The surface covered by this antibody Fv is a mostly helical, highly charged patch on a bacterial macrophage migration inhibitory factor (MIF). It includes a short loop, the helix that follows it and the edge of another helix. The structures described here are models, and every gain, loss or lack of effect is computed rather than measured.

Target sequence: MPYIEVKLAKQASRKQERILTEKLGEAITSVPGKTAAGLMVSISSDEHIYKGGEFLEYGAYVNVVFKTGVTRADCEKFNEAIFTIMEEDLKVPKENVYTTFQYCDDFGVQGKFL

Starting design: VH: QVQLQESGPGLVKPSETLSLTCTVSGFINPRDESHWVRQAPGKGLEWLGVIDDRGTSDYNTPFTSRLTISVDTSKNQFSLKLSSVTAADTAVYYCARDNRFALLHWGQGTLVTVSS VL: EIVLTQSPDFQSVTPKEKVTITCRASQSIIKWLHWYQQKPDQSPKLLIKHATQLLSGIPSRFSGSGSGTDFTLTINSLEAEDAATYYCQQTYTILDTFGQGTKLEIK

Here is the predicted structure of the unmutated complex.
């Protein structure tokens, strides 16, 4: 049930998107109660990303949405995985990646309100 | 049902460009990607590169300066060009299509010999 | 670059025996490992994907196990038609790599 939104300055190839989603799915299993099958990832490309007023050719913003109950330690470990994937597979330098983690009490999943 | 067939010259002179085409028939999932793999005589498999249906490619590091992979989706074909060949490029060349990263469908392979 | 090292390079085997082939990765590839069989003068054939998932139509005597850096292909009761060269492949990174191969011959 976790949701991840990925915004990329430069369009990812289909292989890059496949690798990104597969590796996020593998990394999320280290968070108790999360599975690759329950993960939804949304990817948008050609985003106009500015940092310090400068346009980024390679830049990313990643927002992770969890239902309340995950620990800070699990988020820190998952955050390390995000930065690694962005740098190694998407060629986005770590200094040009921001991540945010949001926690929601209420989730709509499979036609149900949790 | 998915079938792949390599075509192209079997003999190429040193310093020239090796050029092959793979024709794909049967059901084609547009999310699957197309690969080239080669095998020198008596040696193991060597992955050359991949291309998607949008034309976005990635090449194995030793080949980045000599290899071009291209796709023509209107003909269900993808191709390989390897420039400045030497005897070390003599191999059986396979085209393949993946499914979730694994190379599920393979062509029969074509031997390309680099010789004067 | 991720290096895959297979063991053994070559094995002479008797029908009905259990055969194991190993593949060791130079770093963790989690489960992004696939196994192929190549018979003489034929194209490679996918046997197992994602370390453990047997492909439809592959005999149940074949199985895969492992994760991280150490992976095993097992043939539970070898048959004569299993004489072939076996390759592992990693797809953890954008650039794929193959192991060097393991050749099985019938005694």
């Amino acid at each position: 049930m976790p949701y991840i939104e990925v915004k990329l300055a430069k369009q990812a190839s289909r292989k890059q998107e496949r690798i990104l989603t597969e590796k996020l799915g593998e990394a999320i299993t280290s968070v108790p109660g999360k599975t690759a099958a329950g993960l939804m990832v949304s990817i948008s490309s050609d985003e106009h990303i500015y940092k310090g007023g400068e346009f980024l050719e390679y830049g990313a913003y990643v927002n992770v949405v969890f239902k309340t109950g995950v620990t800070r330690a699990d988020c820190e470990k998952f955050n390390e995985a995000i930065f690694t994937i962005m740098e190694e597979d998407l060629k986005v330098p770590k200094e040009n990646v921001y991540t945010t983690f949001q926690y929601c009490d209420d989730f709509g999943v499979q036609g149900k309100f949790l | 049902q998915v079938q792949l067939q390599e075509s192209g010259p079997g003999l190429v002179k040193p310093s020239e460009t090796l050029s092959l085409t793979c024709t794909v028939s049967g059901f084609i999932n547009p999310r699957d990607e197309s690969h080239w793999v080669r095998q020198a005589p008596g040696k193991g498999l060597e992955w050359l590169g991949v291309i998607d249906d949008r034309g976005t490619s990635d090449y194995n590091t030793p080949f980045t300066s000599r290899l071009t992979i291209s796709v023509d989706t209107s003909k269900n074909q993808f191709s390989l060009k390897l420039s400045s060949v030497t005897a070390a490029d003599t191999a059986v060349y396979y085209c393949a299509r993946d499914n979730r990263f694994a190379l599920l469908h393979w062509g029969q392979g074509t031997l390309v010999t680099v010789s004067s | 670059e991720i290096v895959l090292t297979q063991s053994p390079d070559f094995q002479s085997v008797t029908p009905k025996e259990k055969v194991t082939i190993t593949c060791r990765a130079s770093q963790s590839i989690i489960k992004w490992l696939h196994w192929y069989q190549q018979k003489p003068d034929q194209s490679p054939k996918l046997l197992i994907k994602h370390a453990t998932q047997l492909l439809s139509g592959i005999p149940s005597r074949f199985s895969g196990s492992g994760s991280g850096t150490d992976f095993t292909l097992t043939i539970n009761s070898l048959e004569a038609e299993d004489a072939a060269t076996y390759y592992c492949q990693q797809t953890y990174t954008i650039l794929d790599t193959f192991g060097q191969g393991t050749k099985l011959e019938i005694k």

Antibody residues are marked HC (heavy chain) or LC (light chain), and unmarked residues belong to the target. Numbering is sequential along each chain.

At the start, the heavy chain covers Ala12 through Lys15 and reaches along the helix to Glu22, with salt bridges from HC Asp53 to Arg14 and from HC Glu33 to Arg18. The light chain extends to Lys23 and Glu26, and LC Asp96 pairs with Lys15. This design is the initial running best, and each variant is made from, and compared with, the running best of the moment.

LC Ile94Glu is predicted to weaken binding. This CDR-L3 isoleucine rests against Gln16, Ile19 and Asp89, while its backbone hydrogen-bonds to Lys15. The variant cannot be placed reliably on the target, so its contacts are unknown, but a carboxylate would plausibly sit poorly between a hydrophobic side chain and another acid.

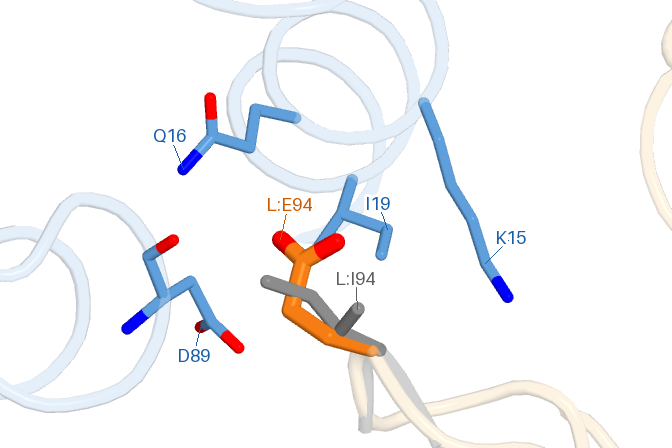
LC Ile94Glu laid onto the earlier design's pose, with the old side chain in gray, the new one in orange, and target Lys15, Gln16, Ile19 and Asp89 in blue. Here and below, any dashes link polar atoms that lie close in one sampled model; the text goes by what most predictions agree on, which may be fewer bonds.

HC Arg31Trp, in CDR-H1, ranks about level with the running best. The arginine only grazes Arg14 and Arg18, whereas the tryptophan lies against Arg14. Meanwhile LC Ile30 loses touch with Glu26 and LC Ile94 with Asp89, which may offset any gain. The starting design stays in place.

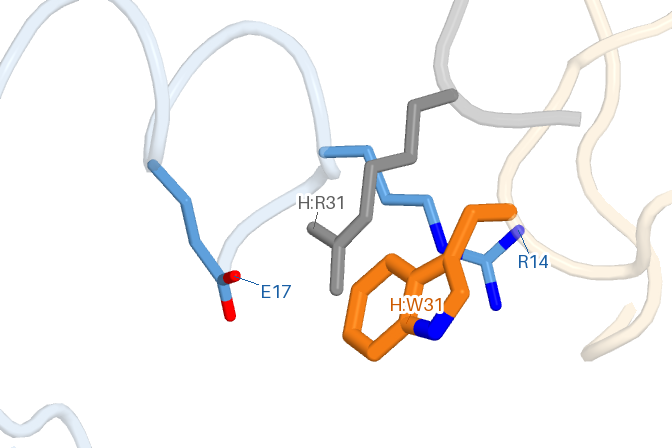
HC Arg31Trp with target Arg14 and Glu17.

With HC Phe101Leu, predicted binding is stronger. In CDR-H3, the phenylalanine lies over Arg18, Ile19 and Glu22, while the leucine meets Lys15, Arg18 and Ile19. Lysine and arginine have long hydrocarbon stems, and a smaller, branched side chain may fit among them better than a flat ring. Elsewhere, HC Arg31 settles against Arg14, HC Arg100 nears the like-charged Arg18, and LC Ile94 leaves Asp89. This variant becomes the running best.

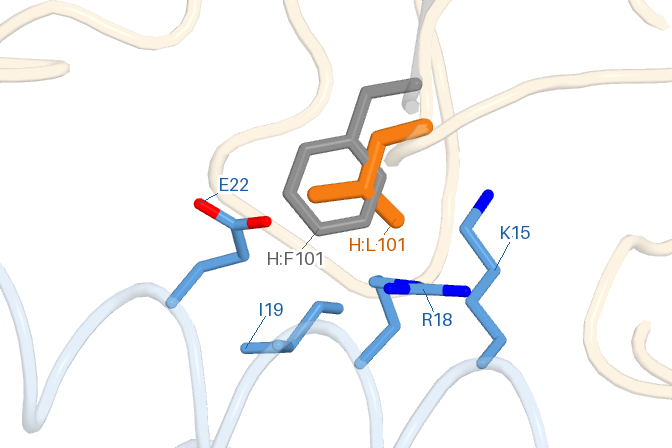
HC Phe101Leu with target Lys15, Arg18, Ile19 and Glu22.

LC Thr93Lys is computed to be unfavorable and is not kept. The CDR-L3 threonine makes only glancing contact with Lys15 and Ile19, and the variant has no dependable bound model. Added positive charge near Lys15 could play a part, but the contacts do not establish a cause.

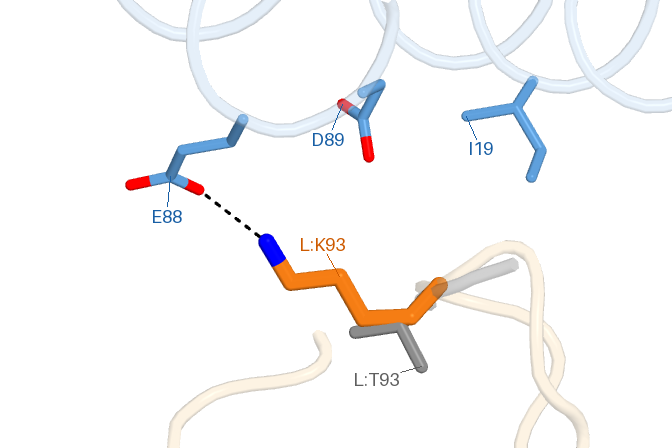
LC Thr93Lys with target Ile19, Glu88 and Asp89.

HC Thr56Leu is predicted to be tolerated, with no clear benefit. The leucine keeps this CDR-H2 position's contact with Ser13 and also reaches Gln11, while LC Lys31 loses contact with Glu26. Extra hydrocarbon probably earns little against a polar loop, and the threonine stays.

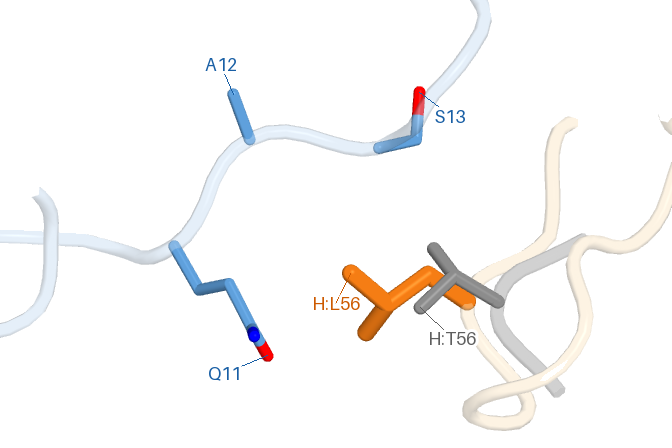
HC Thr56Leu with target Gln11, Ala12 and Ser13.

LC Thr93Phe ranks far lower than the running best. The threonine has little direct contact to lose, and the variant's position on the target is uncertain. One possibility is that a rigid aromatic ring disturbs CDR-L3, where the flanking LC Tyr92 and LC Ile94 both hydrogen-bond to the target through their backbones.

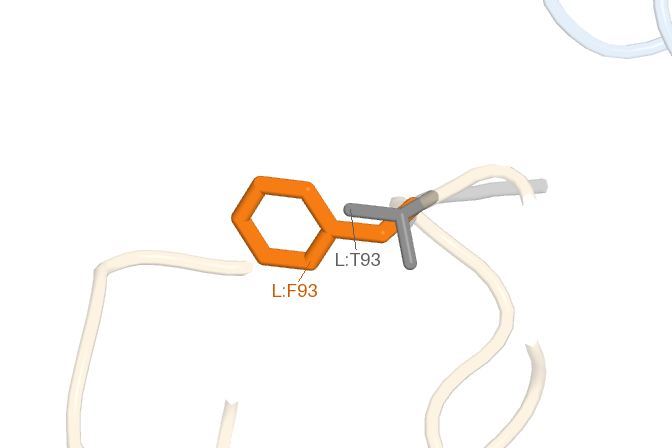
LC Thr93Phe laid onto the earlier design's pose.

LC Ile94Trp is predicted to be severely damaging. In the running best, the isoleucine touches Gln16 and Ile19 and keeps its backbone hydrogen bond to Lys15. No trustworthy arrangement emerges for the tryptophan variant. Together with the glutamate result, this suggests a site suited to a hydrophobic side chain of modest size, and the isoleucine remains.

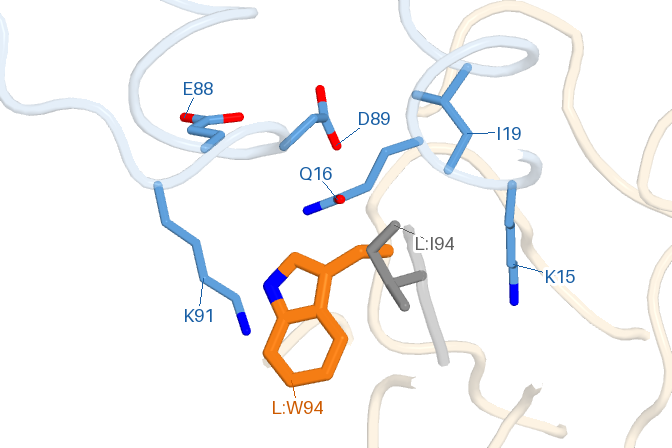
LC Ile94Trp with target residues including Lys15, Gln16, Ile19 and Asp89.

HC Arg31Met leaves predicted binding about the same. The arginine now lies against Arg14, close to its positive charge, and forms a salt bridge with Glu17. Methionine keeps the Arg14 contact but removes both repulsion and attraction, which may roughly cancel. LC Trp32 also gains a hydrogen bond to Glu22 and LC Ile94 regains Asp89, while LC Lys31 parts from Glu26. The edit is not carried forward.

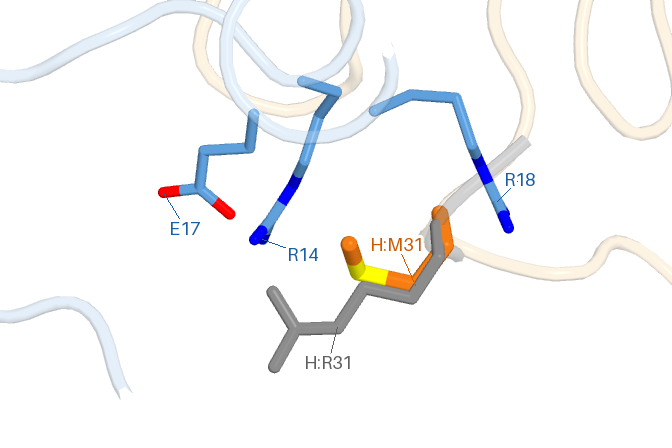
HC Arg31Met with target Arg14, Glu17 and Arg18.

HC Arg100Ile is computed to be neutral. This CDR-H3 arginine forms a salt bridge with Glu22 but also sits near Arg18, whereas isoleucine simply leans on Glu22. A salt bridge may be worth little when it brings like charges together as well. The running best is unchanged.

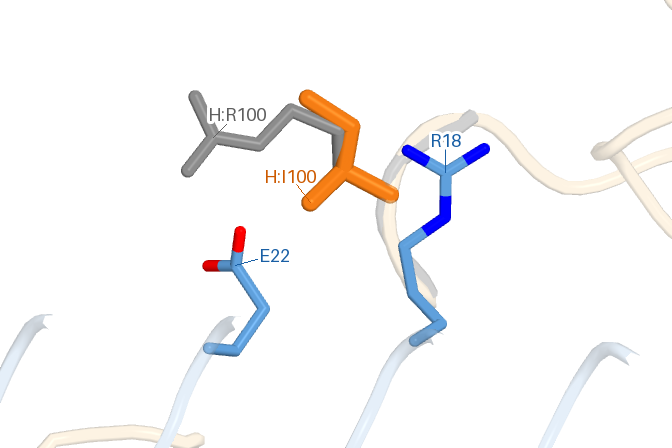
HC Arg100Ile with target Arg18 and Glu22.

LC Trp32Leu is predicted to strengthen binding greatly. The CDR-L1 tryptophan spans Glu22, Lys23 and Glu26, and the leucine keeps Glu22 and Lys23. Around it, HC Leu101 and LC His50 gain contact with Glu22, and LC Ile30 with Lys23, although LC Lys31 loses a salt bridge to Glu26. The smaller side chain seems to let neighboring loops close in on the helix, so its value may lie largely outside its own contacts. The edit joins HC Phe101Leu in the running best.

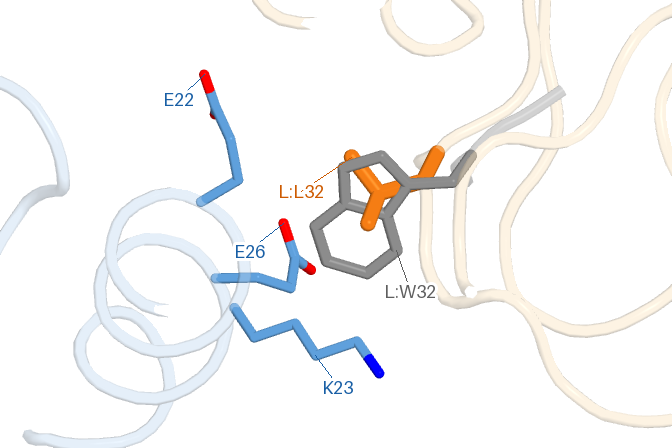
LC Trp32Leu with target Glu22, Lys23 and Glu26.

The variant with HC Glu33Asn ranks far higher. Going into this edit, the CDR-H1 glutamate touches Arg14 and Lys15 and hydrogen-bonds to the Lys15 backbone, but no longer has its initial salt bridge to Arg18. Asparagine retains only the packing against Lys15, which HC Val50 now contacts too. Burying a carboxylate without a charged partner is costly, so a shorter, neutral amide may relieve that cost and allow a closer fit. This variant takes over as the running best.

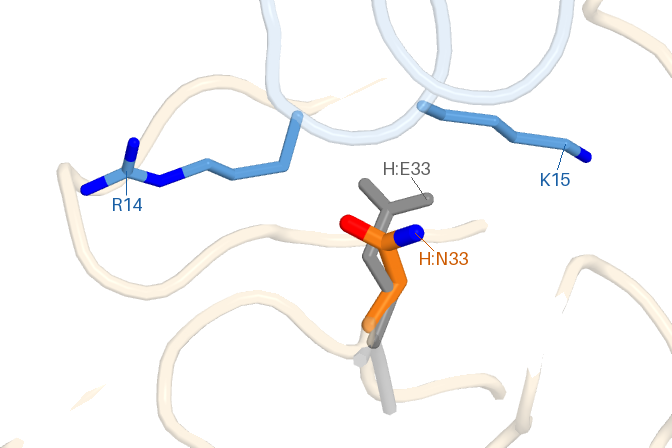
HC Glu33Asn with target Arg14 and Lys15.

LC Thr93Lys, made on this new background, is predicted to be tolerated but brings no gain and is not kept. Lysine, like threonine, only skims Lys15 and Ile19, while LC Ile94 recovers contact with Ile19. The same edit ranks lower before LC Trp32Leu and HC Glu33Asn are present, so its effect appears to depend on the surrounding interface, in a way the contacts do not explain.

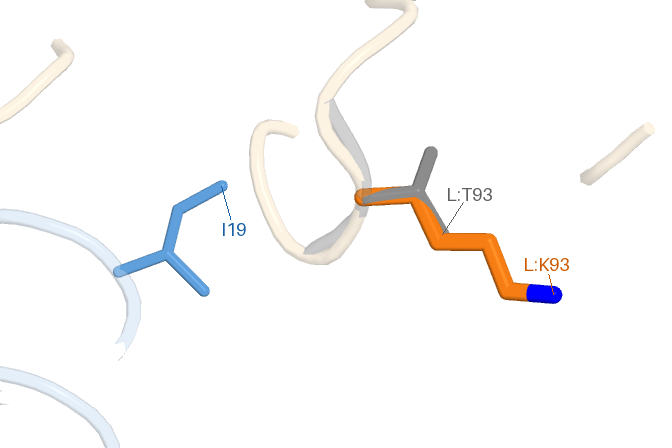
LC Thr93Lys with target Ile19.

Predicted binding is essentially unchanged by HC Arg54Thr. The CDR-H2 arginine hydrogen-bonds to Gln11 and the Ala12 backbone and lies against Gln11 and Arg14, both of which threonine scarcely reaches. Relief of repulsion from Arg14 may compensate for the lost bonds. The running best keeps its arginine.

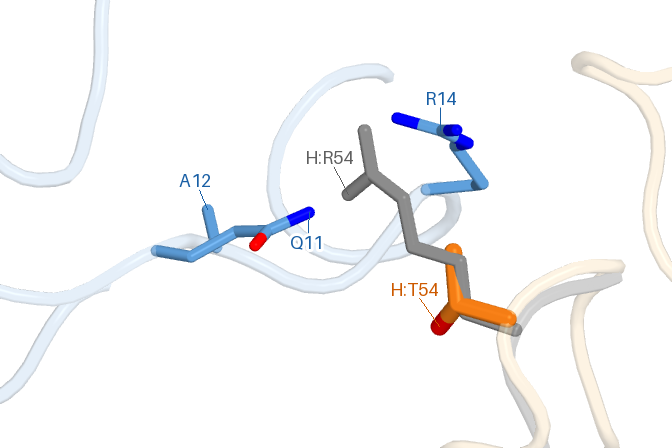
HC Arg54Thr with target Gln11, Ala12 and Arg14.

HC Arg31Glu ranks alongside the running best and does not replace it. Reversing the charge removes a like-charge contact with Arg14, but the glutamate stays at the fringe of Arg14 and Arg18 and forms no salt bridge. An opposite charge probably needs to come closer to be useful, and a renewed contact between LC Ile94 and Ile19 makes no evident difference.

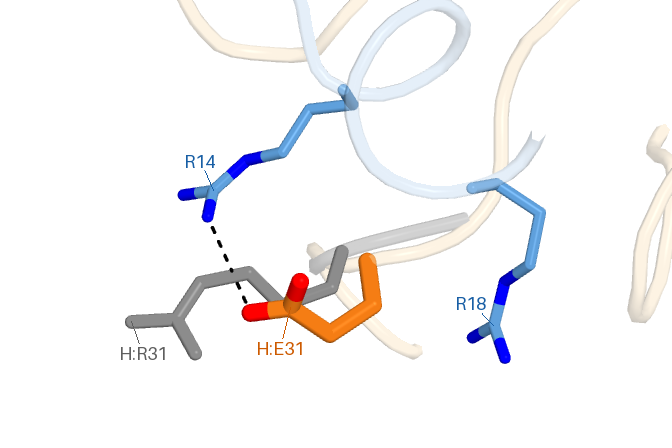
HC Arg31Glu with target Arg14 and Arg18.

LC Asp96Gly is computed to be strongly unfavorable. The CDR-L3 aspartate forms a salt bridge with Lys15, while glycine hardly reaches that residue. LC Ile94 picks up Ile19, but this does not rescue the variant. The likely cost is leaving Lys15 in the interface without its counter-charge, and glycine may also loosen the loop.

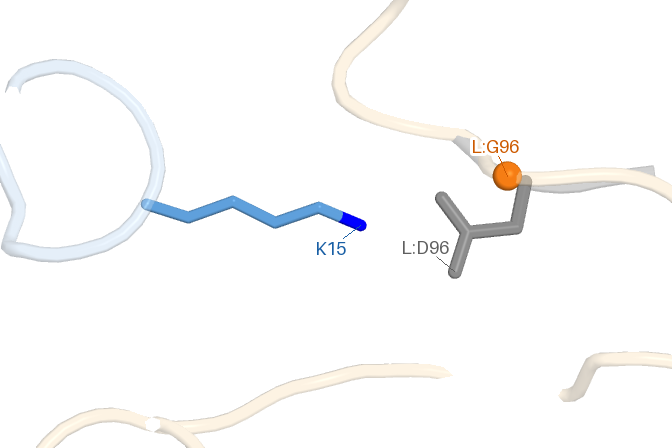
LC Asp96Gly with target Lys15.

The best design overall carries HC Glu33Asn, HC Phe101Leu and LC Trp32Leu. It ranks far higher than the start, and its interface is modelled with confidence.

Final design: VH: QVQLQESGPGLVKPSETLSLTCTVSGFINPRDNSHWVRQAPGKGLEWLGVIDDRGTSDYNTPFTSRLTISVDTSKNQFSLKLSSVTAADTAVYYCARDNRLALLHWGQGTLVTVSS VL: EIVLTQSPDFQSVTPKEKVTITCRASQSIIKLLHWYQQKPDQSPKLLIKHATQLLSGIPSRFSGSGSGTDFTLTINSLEAEDAATYYCQQTYTILDTFGQGTKLEIK

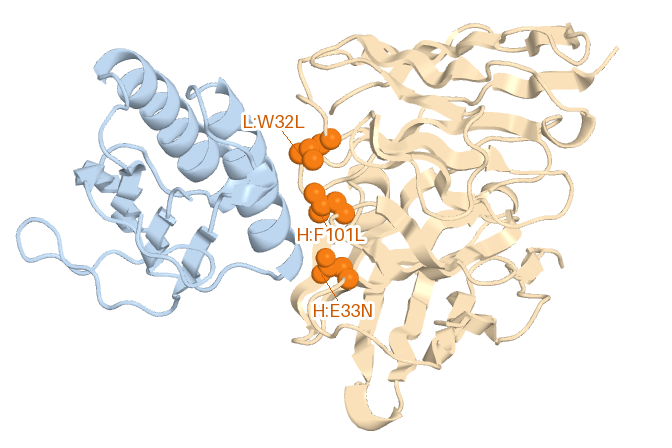
The whole final complex, with the target in pale blue, the binder in pale orange and the side chains that differ from the start as orange spheres.

Against this target, the predictions favor well-placed acids surrounded by compact side chains. LC Asp96, paired with Lys15, has the clearest support among the acids. The final model also pairs HC Asp53 with Arg14 and HC Asp32 with Arg18, though no variant tests them. Along the helix, the preference is for medium-sized aliphatic residues at HC 101, LC 32 and LC 94, and for a short, neutral amide at HC 33 beside Lys15. HC 31, 54, 56 and 100 accept the substitutions tried without a predicted gain.

The predictions argue against aromatic bulk at HC 101 and LC 32, 93 and 94, against glutamate at HC 33 or LC 94, and against removing the acid at LC 96. Threonine is the safer choice at LC 93, where lysine is tolerated in only one of the two backgrounds. They favor a binder that sits close to the helix and keeps a charged partner for Lys15.